A lone phenylalanine stands out among the aliphatic and charged side chains of a helical site on the target, a DUF7674 domain-containing protein from Planctomycetia. The binder is a nanobody of 124 residues. Every complex described here is a computed model, and every binding outcome is a prediction drawn from such models.

Target sequence: MSAGREEFLSRLAANFPDVVAGFGPYSAGLLHCEVGDFRQATERAMDNGRLWEAERHFRLVAELLAVAGPELRNALEISYLEDLALGEFTPRGTEPCGSGCHGN

Starting binder sequence: QVQLVESGGGLVQAGGSLRLSCAASRRSFRFFIMAWFRQAPGKEREFVAKISRNGGSTTYGDSVKGRFTISRDNAEYLVYLQMDSLKPEDTAVYYCAAGLMDFGPGDLEKINYWGQGTQVTVSS

Numbering runs sequentially along each chain and follows no antibody scheme. At the start, binder F31 in CDR1 and L100 and M101 in CDR3 gather around that phenylalanine, target F58. Binder R26 forms a salt bridge with target E82, binder Y113 hydrogen-bonds to target E77, and binder R27, R30 and N112 hydrogen-bond to the target backbone. Each step makes replacements in the best binder so far, called the parent.

## Step 1: S28T

Following S28T, the target is predicted to be bound far better than by the parent. In CDR1, serine rests against target L81, whereas threonine also reaches E82. Binder R27 and R30 gain contact with target A85, while binder V2 leaves target E77. Threonine keeps the hydroxyl and adds a methyl group, which plausibly improves packing and steadies the loop. S28T is carried forward.

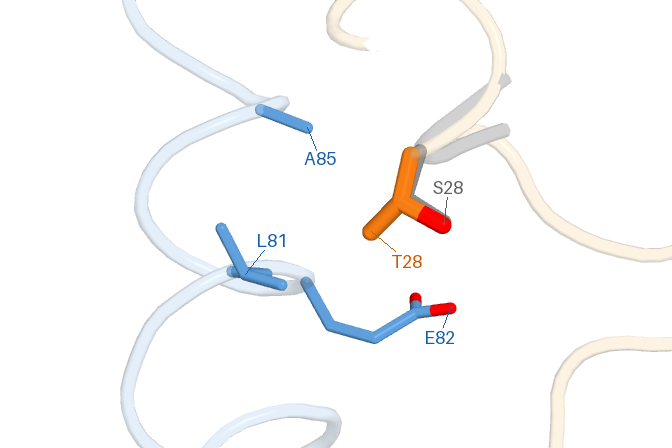
S28T, with the old binder laid onto the new pose, showing the old side chain in gray, the new in orange, and target L81, E82 and A85 in blue. Throughout, dashed lines are the polar contacts of just the one model drawn; the text counts only contacts that most of the models share.

## Step 2: L108E

For L108E, the computed call is far worse binding. Neither side chain at this CDR3 position steadily touches the target, yet binder R27 and R30 lose hydrogen bonds to the backbone of target E82, L84 and G87. The effect seems indirect, perhaps because a charge disturbs the way CDR3 folds.

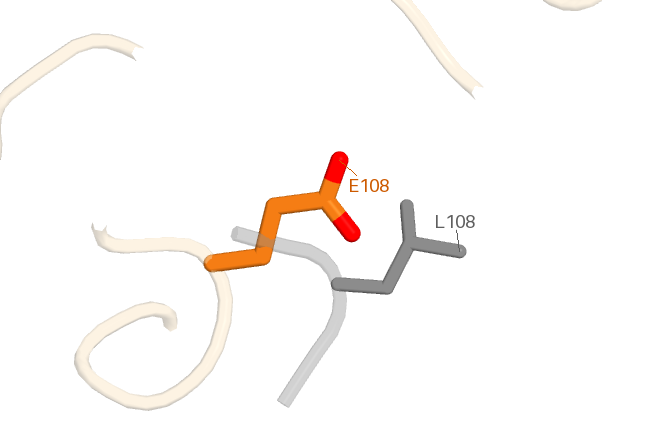
L108E, with no target residue near enough to draw.

## Step 3: F31L/G104R/E109S

Predicted binding after F31L/G104R/E109S is far worse than the parent's. In CDR1, leucine keeps the phenylalanine's contacts with target L81, L84 and A85 but exchanges F58 and P91 for F89. Binder R30 also loses hydrogen bonds to the target backbone. The CDR3 positions have no lasting contact before or after, though that does not clear them of blame.

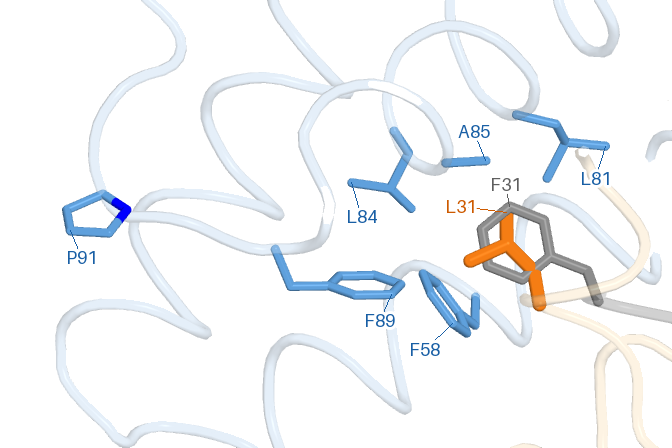
F31L among target F58, L81, L84, A85, F89 and P91.

## Step 4: F31L/M34V/K110A

When binding is modelled for F31L/M34V/K110A, the combination hurts it greatly. Of the broad hydrophobic patch under binder F31, leucine retains only target L81, and binder R27 and R30 lose contacts with target A85. Binder V2 gains a hold on target E77. Positions 34 in CDR1 and 110 in CDR3 stay off the interface, and the share of each replacement is unresolved.

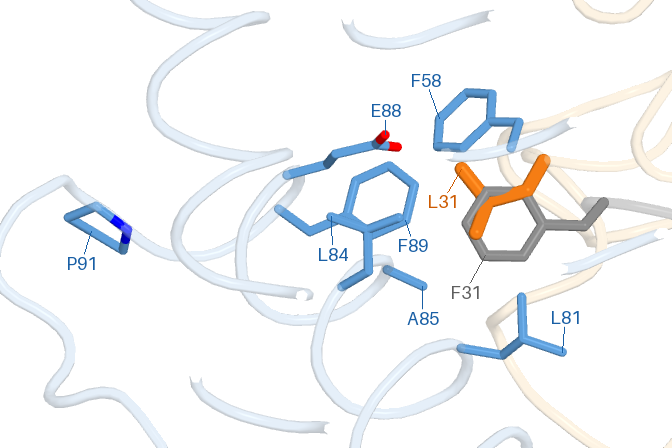
F31L with nearby target residues, including F58, L81, L84 and A85.

## Step 5: R26S/G56K/D102E

The predicted binding outlook for R26S/G56K/D102E is strongly negative. The variant cannot be placed reliably, so its contacts are unknown. Serine in CDR1 cannot reproduce the salt bridge to target E82, and glutamate in CDR3 keeps a negative charge that lay near target E95. Binder G56 in CDR2 had no regular partner. The missing salt bridge is a plausible but unisolated cause.

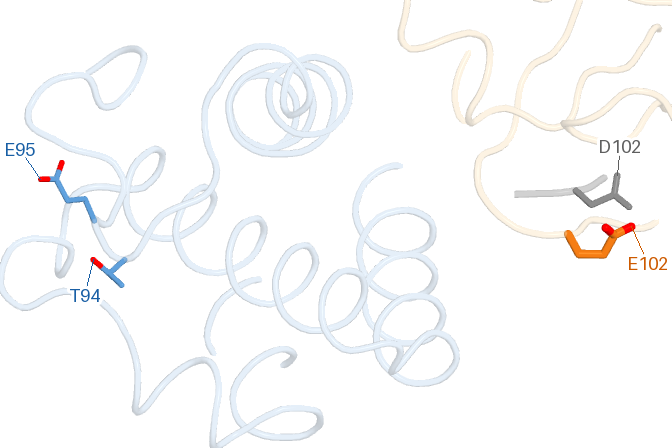
D102E beside target T94 and E95.

## Step 6: M34V

With M34V alone, the target is expected to be bound far less well than by the parent. This CDR1 position makes no stable target contact in either form. Binder R27 nevertheless loses its salt bridge, packing and backbone hydrogen bond with target E82, although binder R53 gains a salt bridge to target E55. A shorter, branched side chain may alter how the loop is supported.

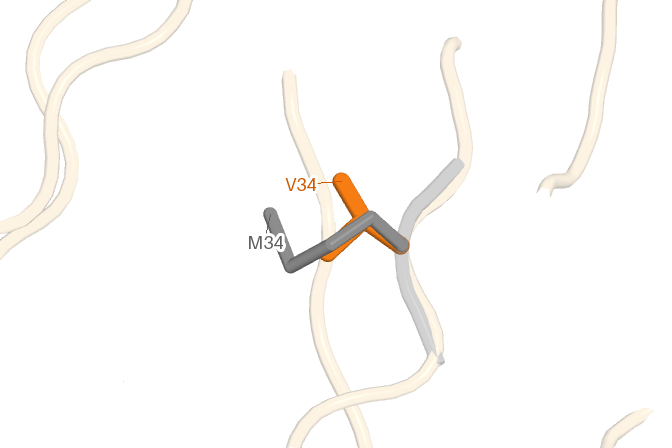
M34V, with the old binder laid onto the new pose and no target residue in range.

## Step 7: D102L

The prediction for D102L is far worse binding. The CDR3 aspartate lies against target E95, so removing the like charge might seem helpful. Leucine, however, finds no lasting partner, and binder R30 loses hydrogen bonds to the backbone of target L84 and G87. The aspartate may help shape CDR3 in a way that outweighs the repulsion.

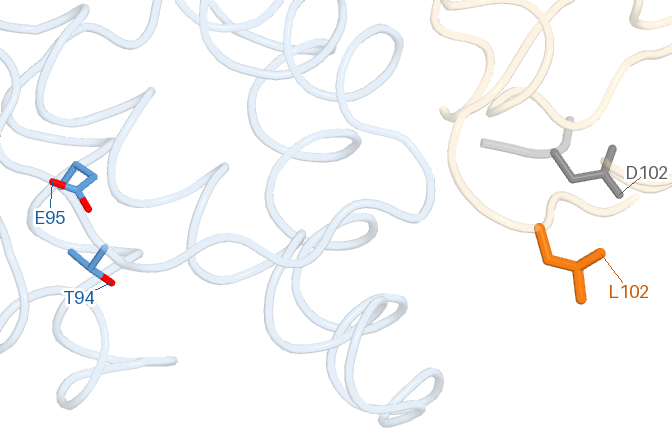
D102L beside target T94 and E95.

## Step 8: G99A

After G99A, computed binding falls far below the parent's. This CDR3 glycine has no persistent target contact, and the alanine variant yields no trustworthy pose. Glycine fits tight spaces and permits unusual backbone angles, either of which could matter for positioning the adjacent binder L100.

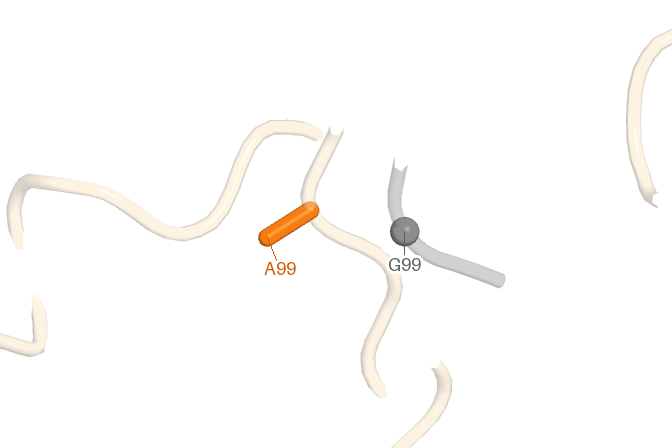
G99A, with no target residue close enough to show.

## Step 9: G104R

Evaluated alone, G104R is predicted to hurt binding severely. Neither glycine nor arginine at this CDR3 position engages the target steadily, and the contacts do not explain the result. The parent still carries only S28T.

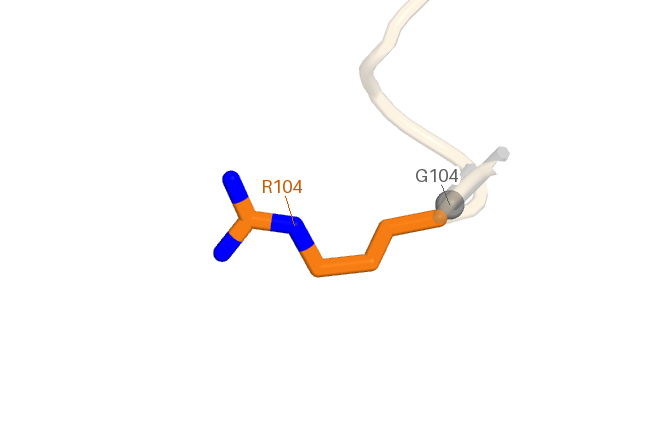
G104R, with the old binder laid onto the new pose and no target residue nearby.

## Step 10: F29L/F31L/M34V

For F29L/F31L/M34V, the modelled binding outlook is positive. All three lie in CDR1, but only position 31 steadily touches the target, where leucine keeps L81, L84 and A85 and gives up F58 and P91. The pose shifts: binder V2 gains packing and a backbone hydrogen bond with target E77, binder R26 reaches target I78, and binder R27 releases target E82.

M34V is unfavorable alone, and F31L appears in two unfavorable combinations, so context evidently matters. The three smaller side chains may repack the loop together, but no variant isolates F29L. All three join S28T in the new parent.

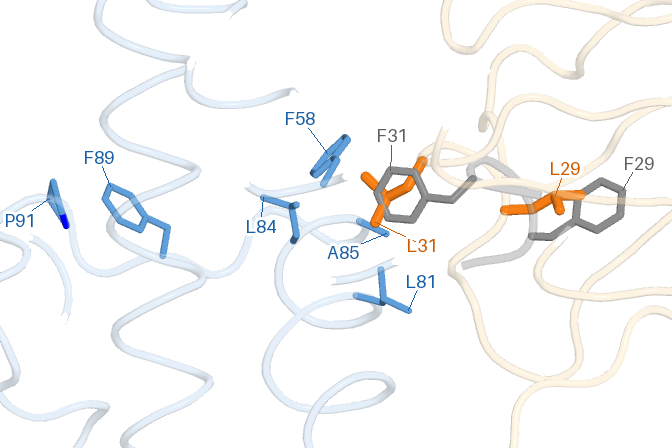
F31L and F29L with target F58, L81, L84, A85, F89 and P91.

## Step 11: R26Y/T28N/N112V

Following R26Y/T28N/N112V, the target is predicted to be held far more weakly than by the new parent. In CDR1, tyrosine still touches target E82 but cannot form the salt bridge, while asparagine trades threonine's packing for contact with target L86 and hydrogen bonds to the backbone of L81 and L84. In CDR3, valine meets target L65 but lacks the amide to bond with target A62. The new contacts apparently fail to compensate.

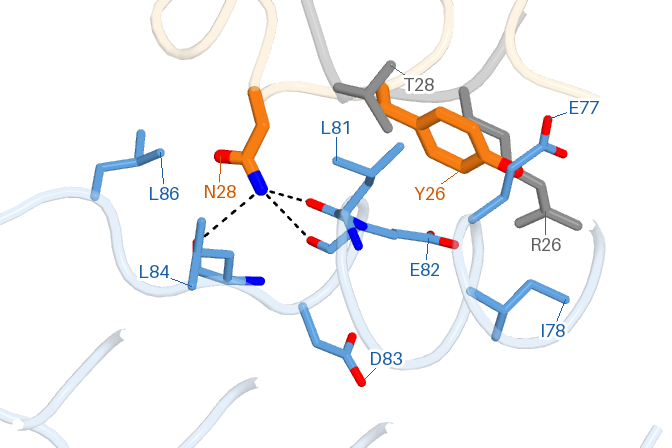
T28N and R26Y with target residues including I78, L81, E82, L84 and L86.

## Step 12: R26D/N112S/Y113I

The computed call on R26D/N112S/Y113I is far worse binding. The binder adopts a different pose, in which none of the new side chains has a stable partner. Aspartate in CDR1 reverses the charge that paired with target E82, and the CDR3 hydrogen bonds to target A62 and E77 disappear. Any of these losses could contribute.

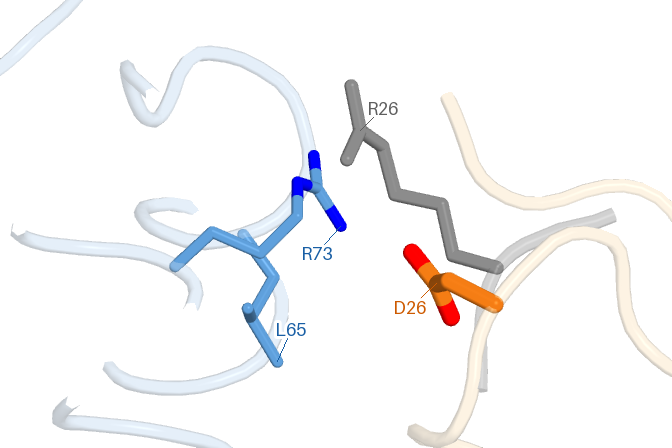
R26D, with the old binder laid onto the new pose, near target L65 and R73.

## Step 13: R27Y/L31A/R53V

Expected binding after R27Y/L31A/R53V is much poorer than the parent's. The pose again differs. Binder Y27 keeps the arginine's contact with target L86 and adds M46, G87 and a hydrogen bond to D47. Binder A31 touches target F58 instead of L81, L84 and A85, while position 53 in CDR2 lets go of F58. Alanine may be too small for the hydrophobic patch, though its effect is not isolated.

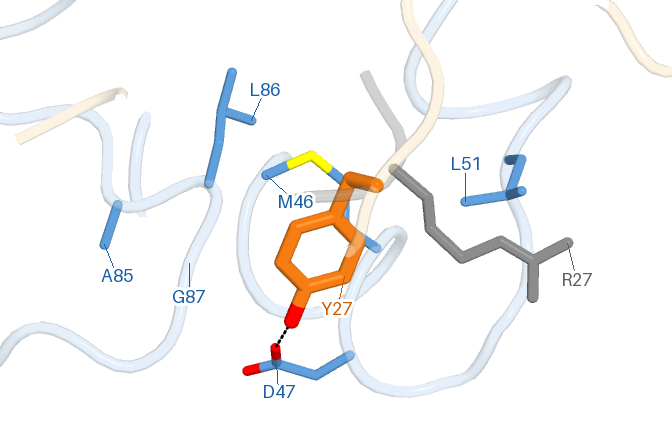
R27Y, with the old binder laid onto the new pose, near target M46, D47, L86 and G87.

## Step 14: R30V/F32S/N112G

Modelling R30V/F32S/N112G indicates that it harms binding greatly. No dependable pose emerges. In the parent, binder R30 and N112 hydrogen-bond to the backbone of target A85 and A62, respectively, and binder F32 leans on target L81. The replacements remove side-chain donors from both loops along with an aromatic surface, which probably weakens several anchors at once.

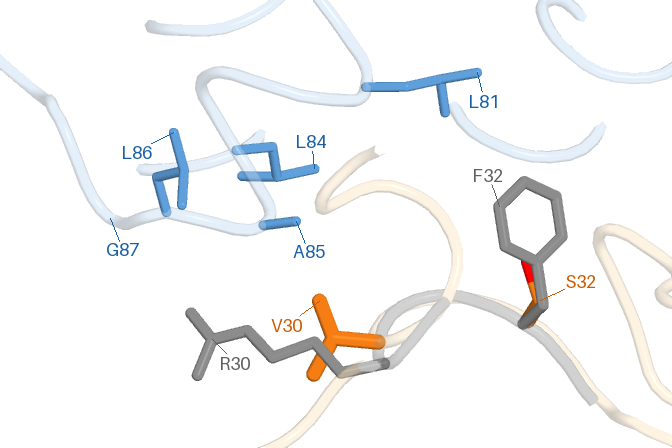
R30V and F32S, with the variant laid onto the earlier pose, near target L81, L84, A85, L86 and G87.

## Step 15: L100F

The computed binding outlook for L100F is sharply negative. The CDR3 leucine nestles among target F58, V61, A62 and L81, whereas the phenylalanine variant has no convincing placement. Both residues are hydrophobic, so the likely difficulty is fitting a larger, rigid ring into this pocket.

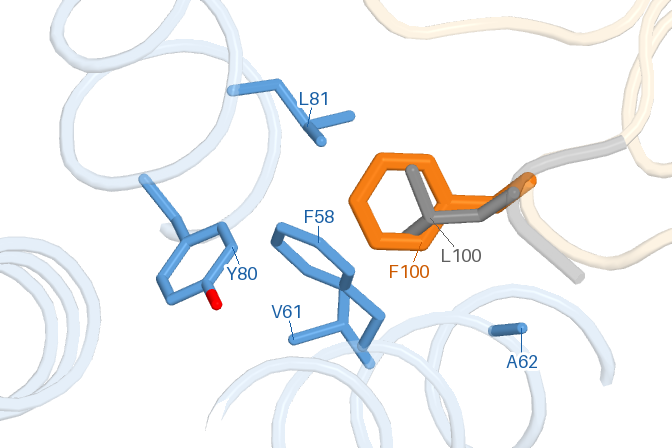
L100F among target F58, V61, A62, Y80 and L81.

## Step 16: R26H/L31I/Y113V

With R26H/L31I/Y113V, the target is expected to be bound far worse than by the parent. The pose is too uncertain to assign new contacts. Histidine, mostly neutral, is a poor substitute in the salt bridge to target E82, and valine lacks tyrosine's hydroxyl for bonding to target E77. Isoleucine changes the shape offered to target L81, L84 and A85. These possible causes cannot be separated.

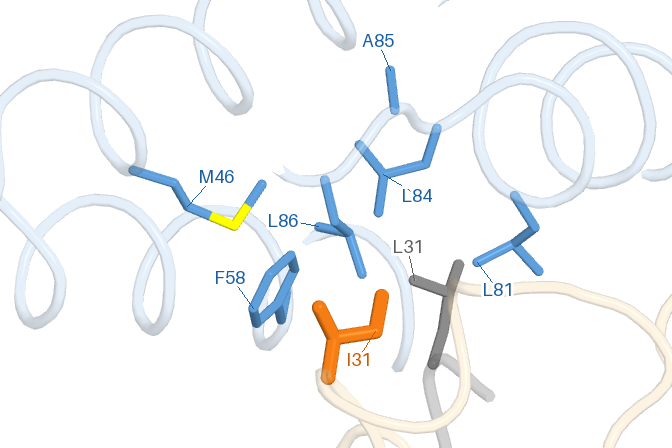
L31I with target M46, F58, L81, L84, A85 and L86.

## Step 17: T28S/L100I/N112S

For T28S/L100I/N112S, the prediction is far worse binding. Binder I100 touches the same target residues as leucine, but binder S28 loses target E82, and binder S112 only grazes target A62 and L65, without the former hydrogen bond. Binder R30 also releases target A85. Undoing the first step plausibly contributes, although the CDR3 replacements may too.

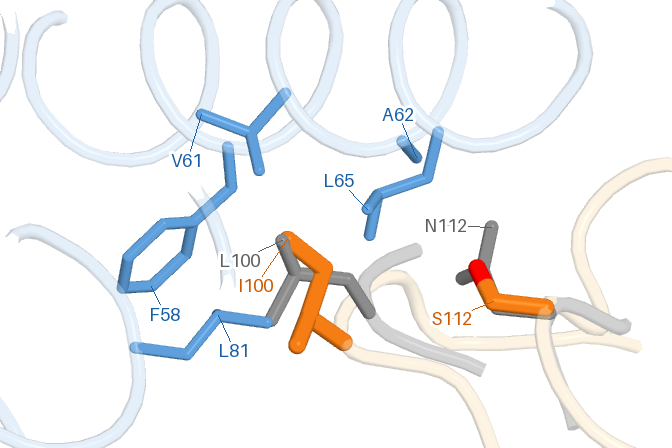
L100I and N112S with target F58, V61, A62, L65 and L81.

## Step 18: R27E/R30S/F32L

Predicted binding after R27E/R30S/F32L is worse than the parent's. Within CDR1, E27 keeps contact with target L86 but brings a negative charge near target E82. Binder S30 hydrogen-bonds to target E88 in place of the A85 backbone, and binder L32 loses the ring's contact with target L81. Repulsion and reduced packing may both play a part, and the parent is retained.

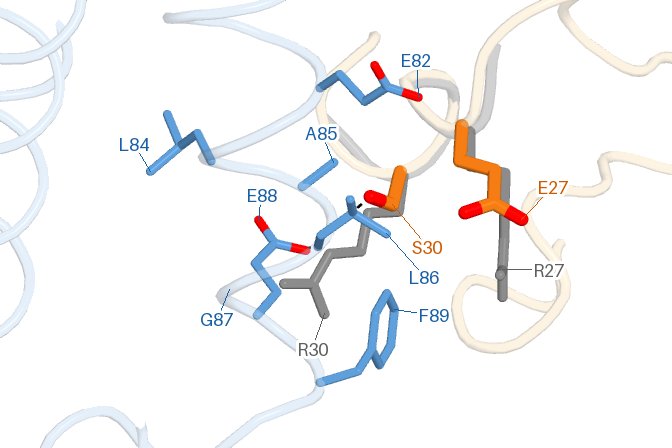
R30S and R27E with target residues including E82, A85, L86 and E88.

## The final design and the target's preferences

The best design overall comes from step 10 and carries S28T/F29L/F31L/M34V. It is predicted to bind far better than the starting nanobody, and its interface is modelled with confidence.

Final binder sequence: QVQLVESGGGLVQAGGSLRLSCAASRRTLRLFIVAWFRQAPGKEREFVAKISRNGGSTTYGDSVKGRFTISRDNAEYLVYLQMDSLKPEDTAVYYCAAGLMDFGPGDLEKINYWGQGTQVTVSS

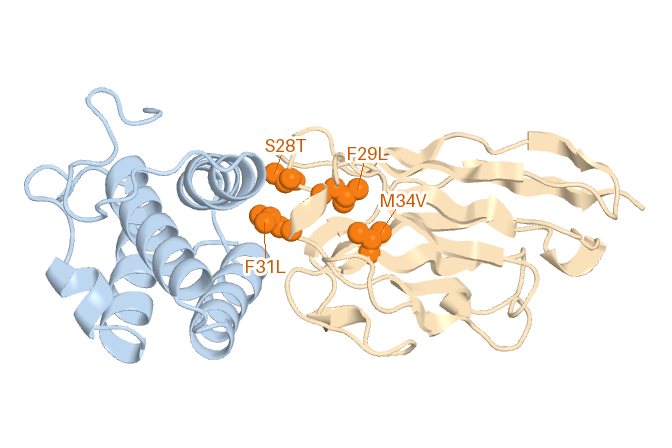
The final complex, with the target pale blue, the binder pale orange, and side chains that differ from the start as orange spheres.

The predictions favor a binder that covers the hydrophobic surface around target F58 and L81 with closely fitting side chains. In the best design, these are leucine at 100 and the untested methionine at 101 in CDR3, with threonine at 28, leucine at 31 and phenylalanine at 32 in CDR1. Single replacements support threonine over serine at 28 and leucine over phenylalanine at 100. Leucine at 31 is favored only in company with F29L and M34V.

Around this center, the models favor arginine at binder position 26 for target E82, tyrosine at 113 for target E77, and arginine at 30 and asparagine at 112 for the backbone of target A85 and A62, though this evidence comes from combined replacements. They disfavor acidic side chains near target E82, shortened hydrogen-bond donors and extra bulk at binder position 100. They also favor keeping binder G99, D102, G104 and L108, which may shape CDR3 even though they offer the target little direct contact.